# Mutating a minibinder against a Brevibacillus DUF5071 domain-containing protein

Target sequence: MEDIKSLIPRDKFDMENVEKLKSLETAVLKPILPDLFEWIQDINWPIAPELAKILVSCGRDIVPELKKALASGDDCWQFACIGWIIKDLASEIVLEIVPDLQRIAYHPNSTEKYCEFDVEAKEILRAIVAI

Starting binder: MSKEQAKRVFIRFLNKYLKRNISYEDKAPDIYFAIERYRPYLGDDANKIKALLDSLVSRGASKREVVDRLIELVKSV

Co-folded model of the target and the binder:
């Protein structure tokens, strides 16, 4: 466990640690998922897109932290989650965040509406519930 | 993502950058990263934005001027 904490990226340029994280199993990564979600607050950071891919590979285990990010009020963090995580998640995992997507789709704050996150959330919901 | 959505998100980031009290940023690097992130949606307009940023950085413009000038340009493309 202390070894895994040493692999948390040390700054927005720490691709060395990110490369080490790629080879680890989900169970090993689970204790540091909150820290990895913090490092995708700004998807423009060099390490963030690769970290997002690692988070997607962790599957269902990311759902608690994903829900926190979507409810955070941080539009840049929400942008990273919608565009780089949710769009690549398996549909059965996306079903676990339907209430969060429904809030964004139908009760967006002004920033979410400005960024069109309500439109994106509606599209995601339509794709998983369309029969 | 549409070009208009990319422009809106980029403006949100620029405003956030202006207001950050940050230990990881100096005034230019995060904006350069953002330009490259949004280039697939902005096309050649990303080159205009980068050229303006290059000019502002080379003459030592303040963070406020950089952000204000870039927002104005992003809105216009």
């Amino acid at each position: 466990m202390e070894d895994i904490k040493s692999l948390i990226p040390r700054d927005k340029f720490d691709m060395e640690n990110v490369e080490k994280l790629k080879s680890l199993e989900t169970a090993v990564l689970k204790p540091i998922l909150p820290d990895l979600f913090e490092w995708i607050q700004d998807i423009n950071w060099p390490i963030a897109p690769e970290l997002a891919k690692i988070l997607v590979s962790c599957g269902r285990d990311i759902v608690p932290e994903l829900k926190k990010a979507l409810a955070s009020g941080d539009d840049c963090w929400q942008f990273a989650c919608i565009g780089w995580i949710i769009k690549d998640l398996a549909s059965e995992i996306v079903l676990e965040i339907v209430p969060d997507l429904q809030r964004i789709a139908y009760h967006p704050n002004s920033t979410e509406k400005y960024c069109e996150f309500d439109v994106e959330a509606k599209e995601i919901l339509r794709a998983i519930v369309a029969i | 993502m549409s070009k208009e959505q990319a422009k809106r998100v980029f403006i949100r980031f620029l405003n956030k950058y202006l207001k950050r009290n940050i230990s990881y940023e100096d005034k230019a690097p995060d904006i350069y990263f953002a330009i490259e992130r949004y280039r697939p949606y902005l096309g050649d307009d990303a080159n205009k934005i980068k050229a303006l940023l290059d000019s502002l950085v080379s003459r030592g413009a303040s963070k406020r001027e950089v952000v204000d000038r870039l927002i104005e340009l992003v809105k216009s493309v």

All structures and binding changes here are computed rather than measured, and reflect how a structure prediction model rates each variant's interface.

## Trial 1

P29E+F33L alters helix 2 of the starting binder, which serves as the reference. Pro29 has no steady target contact, while Phe33 rests against the target's Phe13, Asn44 and Pro46. True or false: this variant is predicted to outperform the reference.

Prediction: False, it falls far short. The model cannot place it confidently. Losing the aromatic ring may cost packing in this setting, but the two mutations cannot be judged separately.

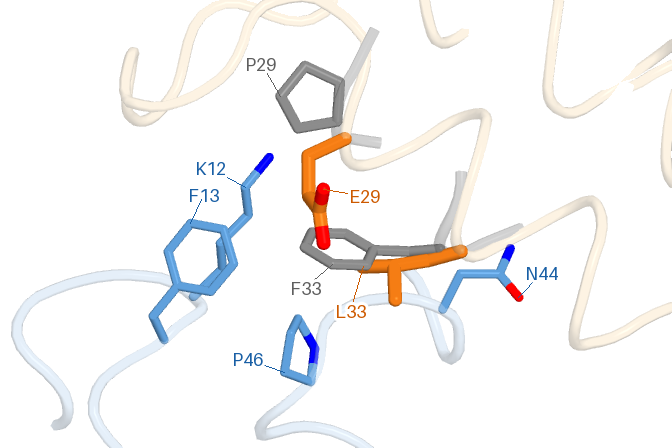
P29E+F33L near target Lys12, Phe13, Asn44 and Pro46, with old side chains gray, new ones orange and target residues blue. Only one of the repeated predictions is pictured each time, with dashes for its possible hydrogen bonds; the discussion ignores those that don't recur across predictions.

## Trial 2

Q5R+F13H+A34L spans two helices. In helix 1, Gln5 hydrogen-bonds to target Glu120 and the Cys115 backbone, and binder Phe13 touches target Asp42 and Cys76. In helix 2, Ala34 meets target Asn44. Is predicted binding tighter or looser than the reference's?

Prediction: Far looser. No reliable pose emerges. Histidine may be too polar for its site, or arginine and leucine too bulky for theirs.

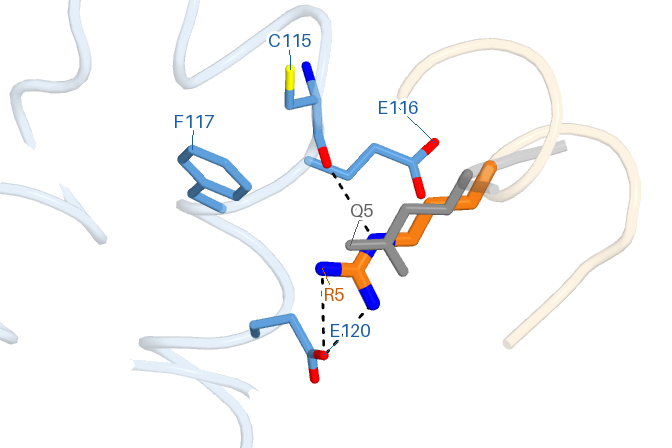
Q5R beside target Cys115, Glu116, Phe117 and Glu120.

## Trial 3

Q5R+K16R+D30N changes the hydrogen-bonding Gln5 and two salt-bridge partners: Lys16 in helix 1 pairs with target Asp74, and Asp30 in helix 2 with target Lys12. Would the modelled binder hold on more firmly?

Prediction: No, much less firmly. Its placement is uncertain. Neutral asparagine cannot form a salt bridge, and the arginines may not reproduce the original bonding geometry.

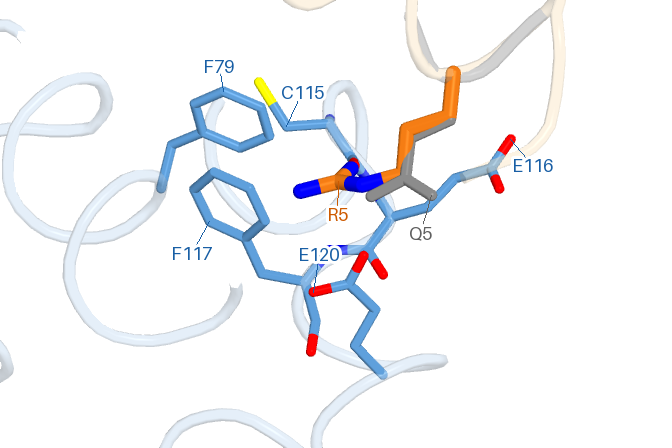
Q5R, laid onto the reference pose, near target Cys115, Glu116 and Glu120.

## Trial 4

K16Y+F33L replaces Lys16, which contacts target Asp74 and Cys76, and Phe33, which lies against target Phe13, Asn44 and Pro46. Does this impair predicted binding?

Prediction: Yes, severely. The model settles on no convincing complex. Tyrosine lacks the charge that pairs with Asp74, a plausible cost, although Leu33 may contribute.

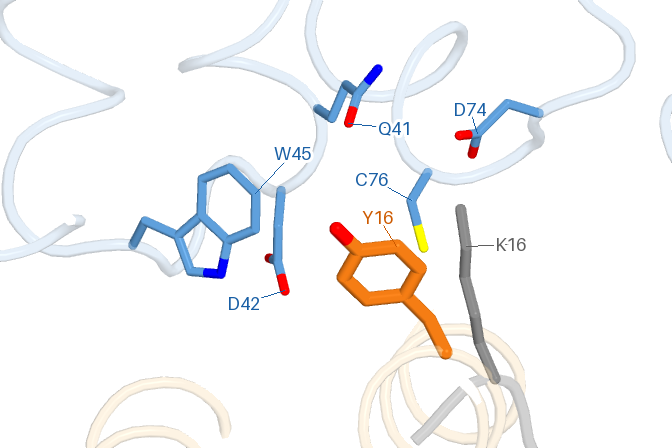
K16Y near target Asp42, Asp74 and Cys76.

## Trial 5

S2Y+R8Y+K16A changes Ser2, a loop residue that grazes target Glu116, and two helix 1 residues. Arg8 pairs with Glu116 and leans on target Tyr114, while Lys16 pairs with target Asp74. True or false: the variant is expected to bind better than the reference.

Prediction: False, it does far worse. Its contacts cannot be trusted. Losing the Lys16 charge is again a candidate cause, but either new tyrosine could also fit poorly.

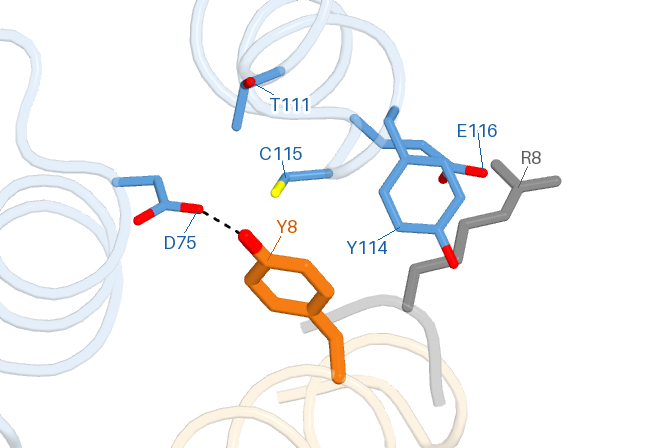
R8Y near target Tyr114, Cys115 and Glu116.

## Trial 6

R12L+Y38S shortens two side chains. Arg12 in helix 1 forms a salt bridge with target Asp75 and touches Thr111, Tyr114 and Cys115. Tyr38 in helix 2 hydrogen-bonds to target Asn44 and meets Phe79. Is the variant modelled as a tighter or a looser binder?

Prediction: Much looser. No dependable binding mode is found. Serine probably cannot span the gap that tyrosine fills, though this trial isolates neither mutation.

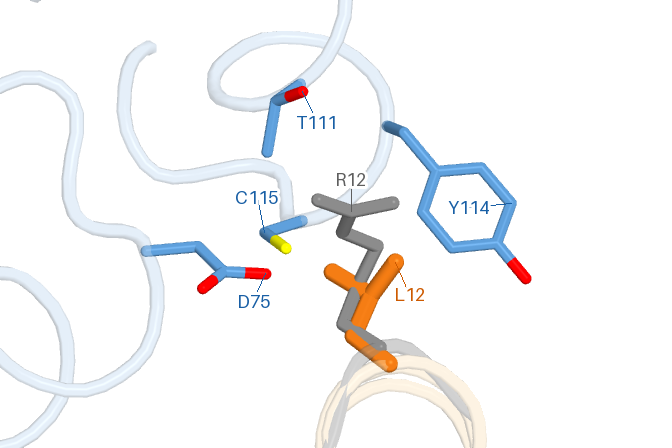
R12L among target Asp75, Thr111, Tyr114 and Cys115.

## Trial 7

I11E+D30V replaces Ile11 in helix 1, which only brushes target Tyr114, and Asp30, which pairs with target Lys12 but sits near the like-charged Asp42. Would the predicted grip be firmer?

Prediction: No, far weaker. The binder's position is unresolved. Valine removes a possible repulsion but also the salt bridge, perhaps a poor trade, and Glu11 adds negative charge near an acidic part of the target.

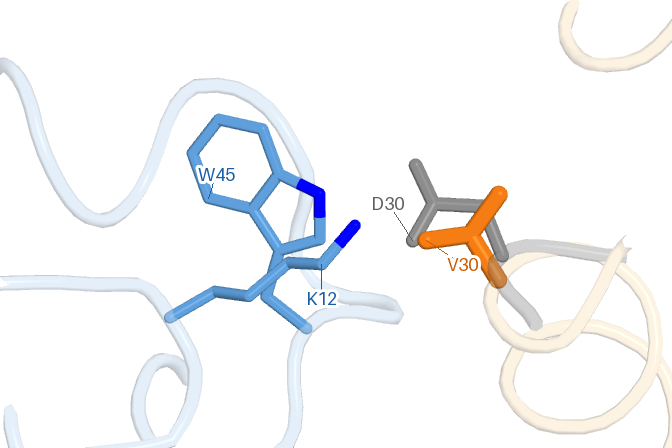
D30V, superimposed on the reference pose, with target Lys12 and Trp45.

## Trial 8

I11M+F33V+R37K changes the peripheral Ile11, the packing residue Phe33, and Arg37 in helix 2. Arg37 hydrogen-bonds to the target's Ile43 backbone and touches Asn44, Pro49 and Trp84. Does computed binding suffer?

Prediction: Yes, greatly. The model offers no clear arrangement. Lysine keeps the charge but lacks arginine's flat hydrogen-bonding group, and valine is short and ill suited to helices, so either could be responsible.

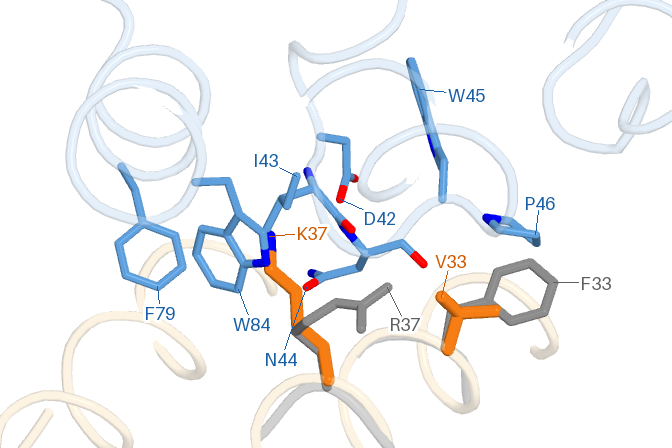
F33V+R37K, laid onto the reference pose, near target Ile43, Asn44, Pro46 and Trp84.

## Trial 9

E25Y+F33L+R37W lies entirely in helix 2. Glu25 scarcely reaches target Lys12, while Phe33 and Arg37 both contact the target loop around Asn44. True or false: this variant beats the reference in predicted binding.

Prediction: False, it trails by a wide margin. It docks without confidence. Rigid, bulky tryptophan may be unable to replace arginine's bond to the target backbone, though the other mutations cloud that reading.

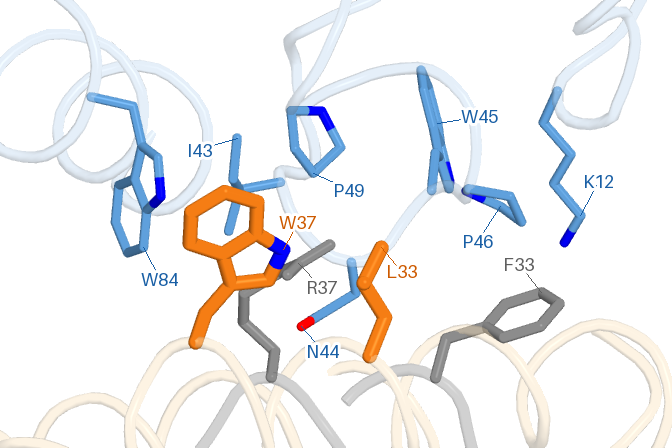
F33L+R37W beside target Ile43, Asn44, Pro46, Pro49 and Trp84.

## Trial 10

R8N+R12L+P29E replaces Arg8 and Arg12, the helix 1 salt-bridge partners of target Glu116 and Asp75, along with Pro29, which makes no lasting contact. Relative to the reference, is predicted binding tighter or looser?

Prediction: Far tighter, and all three mutations carry forward in the new reference. Asn8 lies against target Tyr114 and hydrogen-bonds to it, including its backbone. Leu12 nestles among target Asp75, Cys76, Thr111 and Cys115. Glu29 forms a salt bridge with target Lys12 and touches target Phe13. Elsewhere, binder Phe13 gains contact with target Asn44, Asp30 hydrogen-bonds to target Trp45, and Phe33 reaches target Lys12.

Exposed salt bridges often contribute little, so shorter side chains may seat helix 1 better while Glu29 secures helix 2. No single mutation earns the credit. P29E and R12L each appear in an earlier losing variant, which suggests that accompanying changes matter.

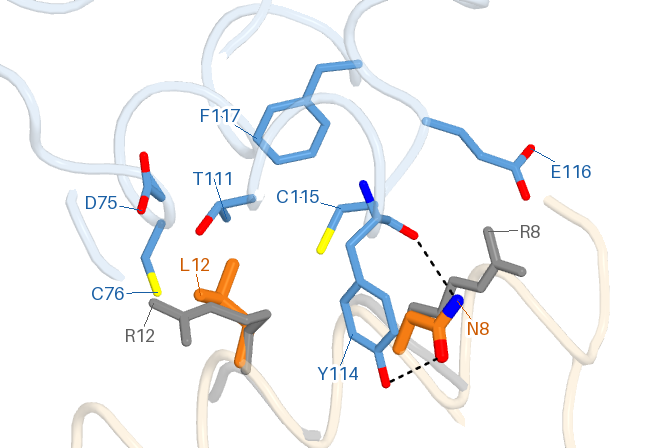
R8N+R12L with target Asp75, Cys76, Thr111, Tyr114 and Cys115.

## Trial 11

M1F+K16F+R37N changes the terminal Met1, which rests on target Phe79, together with Lys16 and Arg37, which bond to target Asp74 and the Ile43 backbone respectively. Would the binder be expected to hold on more firmly?

Prediction: No, far less firmly. The complex is poorly defined. Phenylalanine cannot pair with Asp74, and asparagine is probably too short to stand in for Arg37.

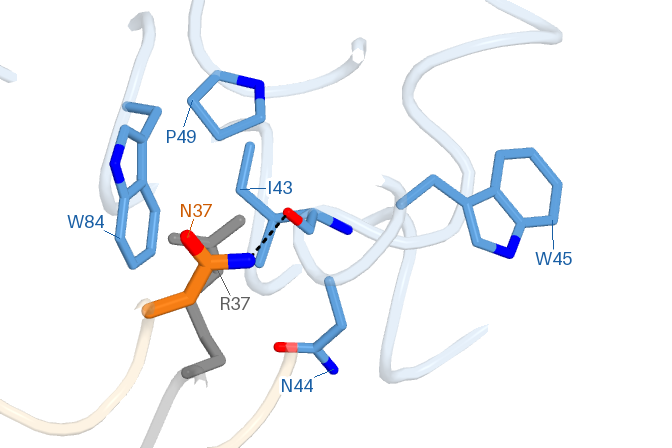
R37N near target Ile43, Asn44, Pro49 and Trp84.

## Trial 12

F33Q+R37M+Y38N alters helix 2 residues that all touch target Asn44. Arg37 and Tyr38 also hydrogen-bond to that loop. Does this weaken modelled binding?

Prediction: Yes, sharply. No trustworthy pose results. Removing two aromatic rings and arginine's hydrogen-bond donors together likely leaves the loop with little support.

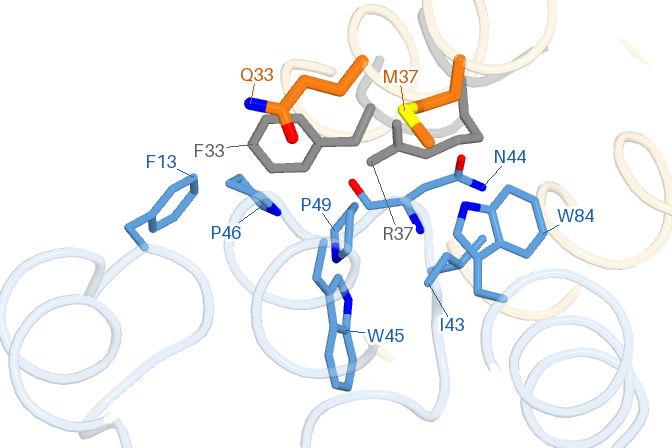
F33Q+R37M beside target Phe13, Ile43, Asn44, Pro46 and Pro49.

## Trial 13

Y17Q+D30E+F33R replaces Tyr17 in helix 1, which hydrogen-bonds to target Asp42 and Asn44. Asp30 bonds to target Lys12 and Trp45, and Phe33 also lies against Lys12. True or false: the variant should outperform the reference in the model.

Prediction: False, it underperforms badly. Its orientation is in doubt. Arg33 may repel Lys12, while the different lengths of Gln17 and Glu30 could disrupt the hydrogen bonds.

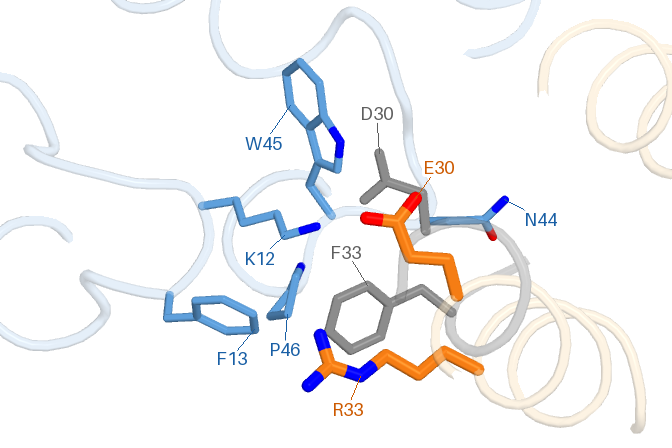
D30E+F33R near target Lys12, Phe13, Asn44 and Trp45.

## Trial 14

N8R+F33L+Y38S restores arginine where Asn8 bonds to target Tyr114, and removes the rings that contact target Asn44, Pro46 and Phe79. Is computed binding tighter or looser?

Prediction: Far looser. New contacts cannot be assigned reliably. Y38S features in a second large loss, consistent with a role for Tyr38, but giving up Asn8 could matter too.

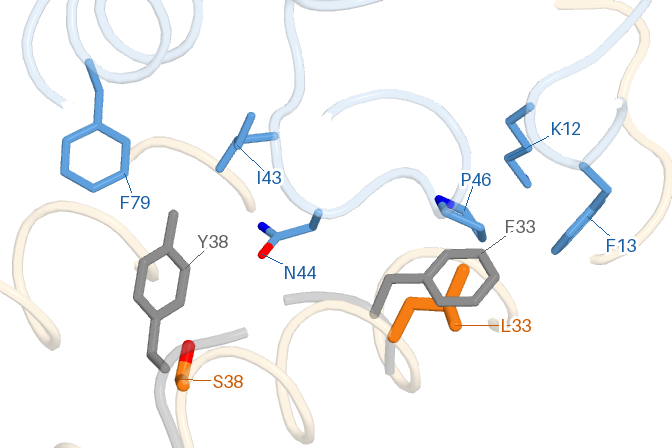
F33L+Y38S with target Phe13, Asn44, Pro46 and Phe79.

## Trial 15

M1A+N8W shrinks Met1, which touches target Phe79, and enlarges Asn8, the partner of target Tyr114. Would the predicted hold be firmer?

Prediction: No, much weaker. The model finds no secure fit. Tryptophan may crowd Tyr114 and forfeit asparagine's hydrogen bonds, while alanine offers Phe79 little surface.

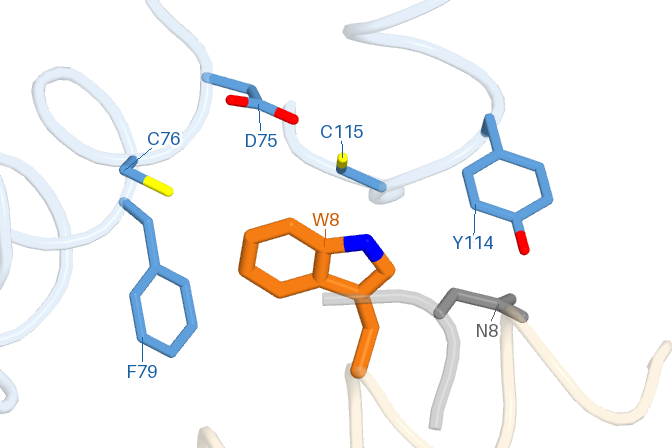
N8W near target Phe79, Tyr114 and Cys115.

## Trial 16

F13I+F33S replaces two binder phenylalanines. Phe13 sits against target Asp42, Asn44, Cys76 and Phe79, and Phe33 against target Lys12, Phe13, Asn44 and Pro46. Is predicted binding impaired?

Prediction: Yes, heavily. The pose is unreliable. Branched isoleucine may not fill a site suited to a flat ring, and serine supplies almost no nonpolar packing.

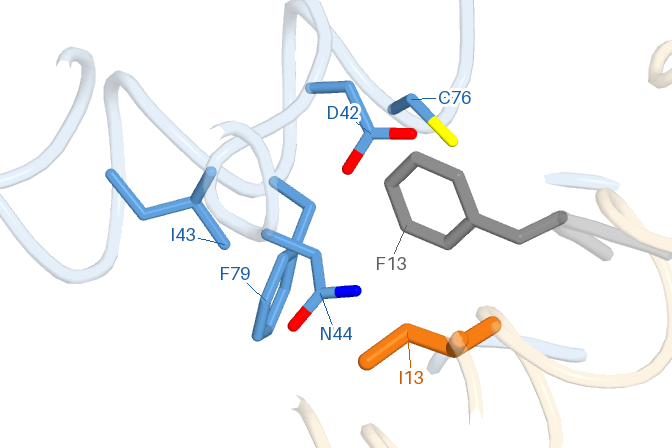
F13I among target Asp42, Asn44, Cys76 and Phe79.

## Trial 17

K27F+F33L changes Lys27 in helix 2, which has no consistent target contact, and Phe33, which meets target Lys12, Phe13, Asn44 and Pro46. True or false: the variant is predicted to outperform the reference.

Prediction: True, it does better, and both mutations are kept. Leu33 still touches target Lys12, Phe13 and Pro46 but no longer Asn44, while Phe27 makes no steady contact. These contacts do not explain the gain, and neither mutation is tested alone.

Leucine appears adequate at position 33 here, despite its presence in several losing variants. Even the pair from trial 1, P29E+F33L, is accommodated alongside Asn8, Leu12 and Phe27.

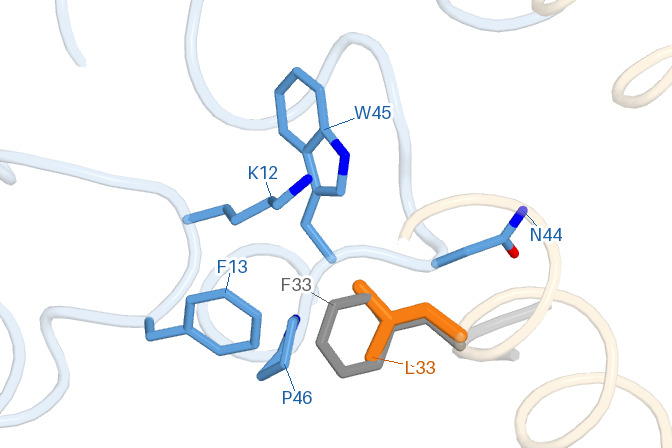
F33L beside target Lys12, Phe13, Asn44 and Pro46.

## What the predictions favor

The best design overall is R8N+R12L+K27F+P29E+F33L, which has a confidently modelled interface and is predicted to bind far better than the start.

Final binder: MSKEQAKNVFILFLNKYLKRNISYEDFAEDIYLAIERYRPYLGDDANKIKALLDSLVSRGASKREVVDRLIELVKSV

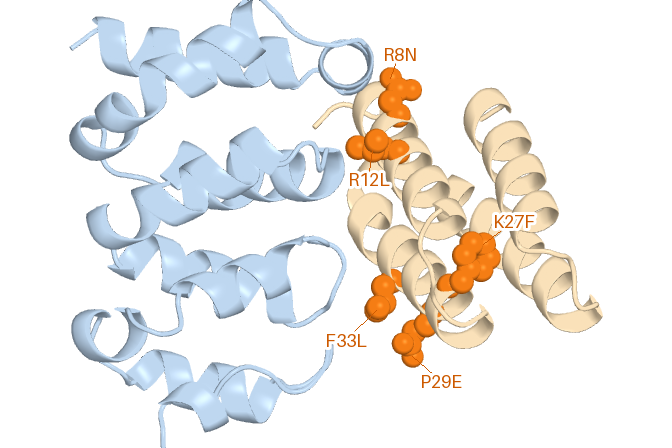
The final complex, with the target pale blue, the binder pale orange and side chains that differ from the start as orange spheres.

Along binder helix 1, the predictions favor neutral hydrogen-bonding side chains at positions 5 and 8, facing target Tyr114, Cys115 and Glu120. Nonpolar Val9, Leu12 and Phe13, with nearby Met1, cover the target patch around Cys76, Phe79 and Cys115. Lys16 supplies a positive charge for target Asp74, and Tyr17 bonds to target Asp42 and Asn44.

Along helix 2, they favor acidic residues at 29 and 30 for target Lys12, and a sizeable nonpolar residue at 33, either phenylalanine or, in a suitable background, leucine. Small Ala34 and the hydrogen-bonding Arg37 and Tyr38 engage the target loop around Asn44.

They disfavor combinations that replace binder Gln5, Phe13, Lys16, Asp30, Arg37 or Tyr38, put an aromatic residue at 8, or make 33 small or polar. Because every trial combines mutations, these are cautions about groups of changes rather than verdicts on single residues.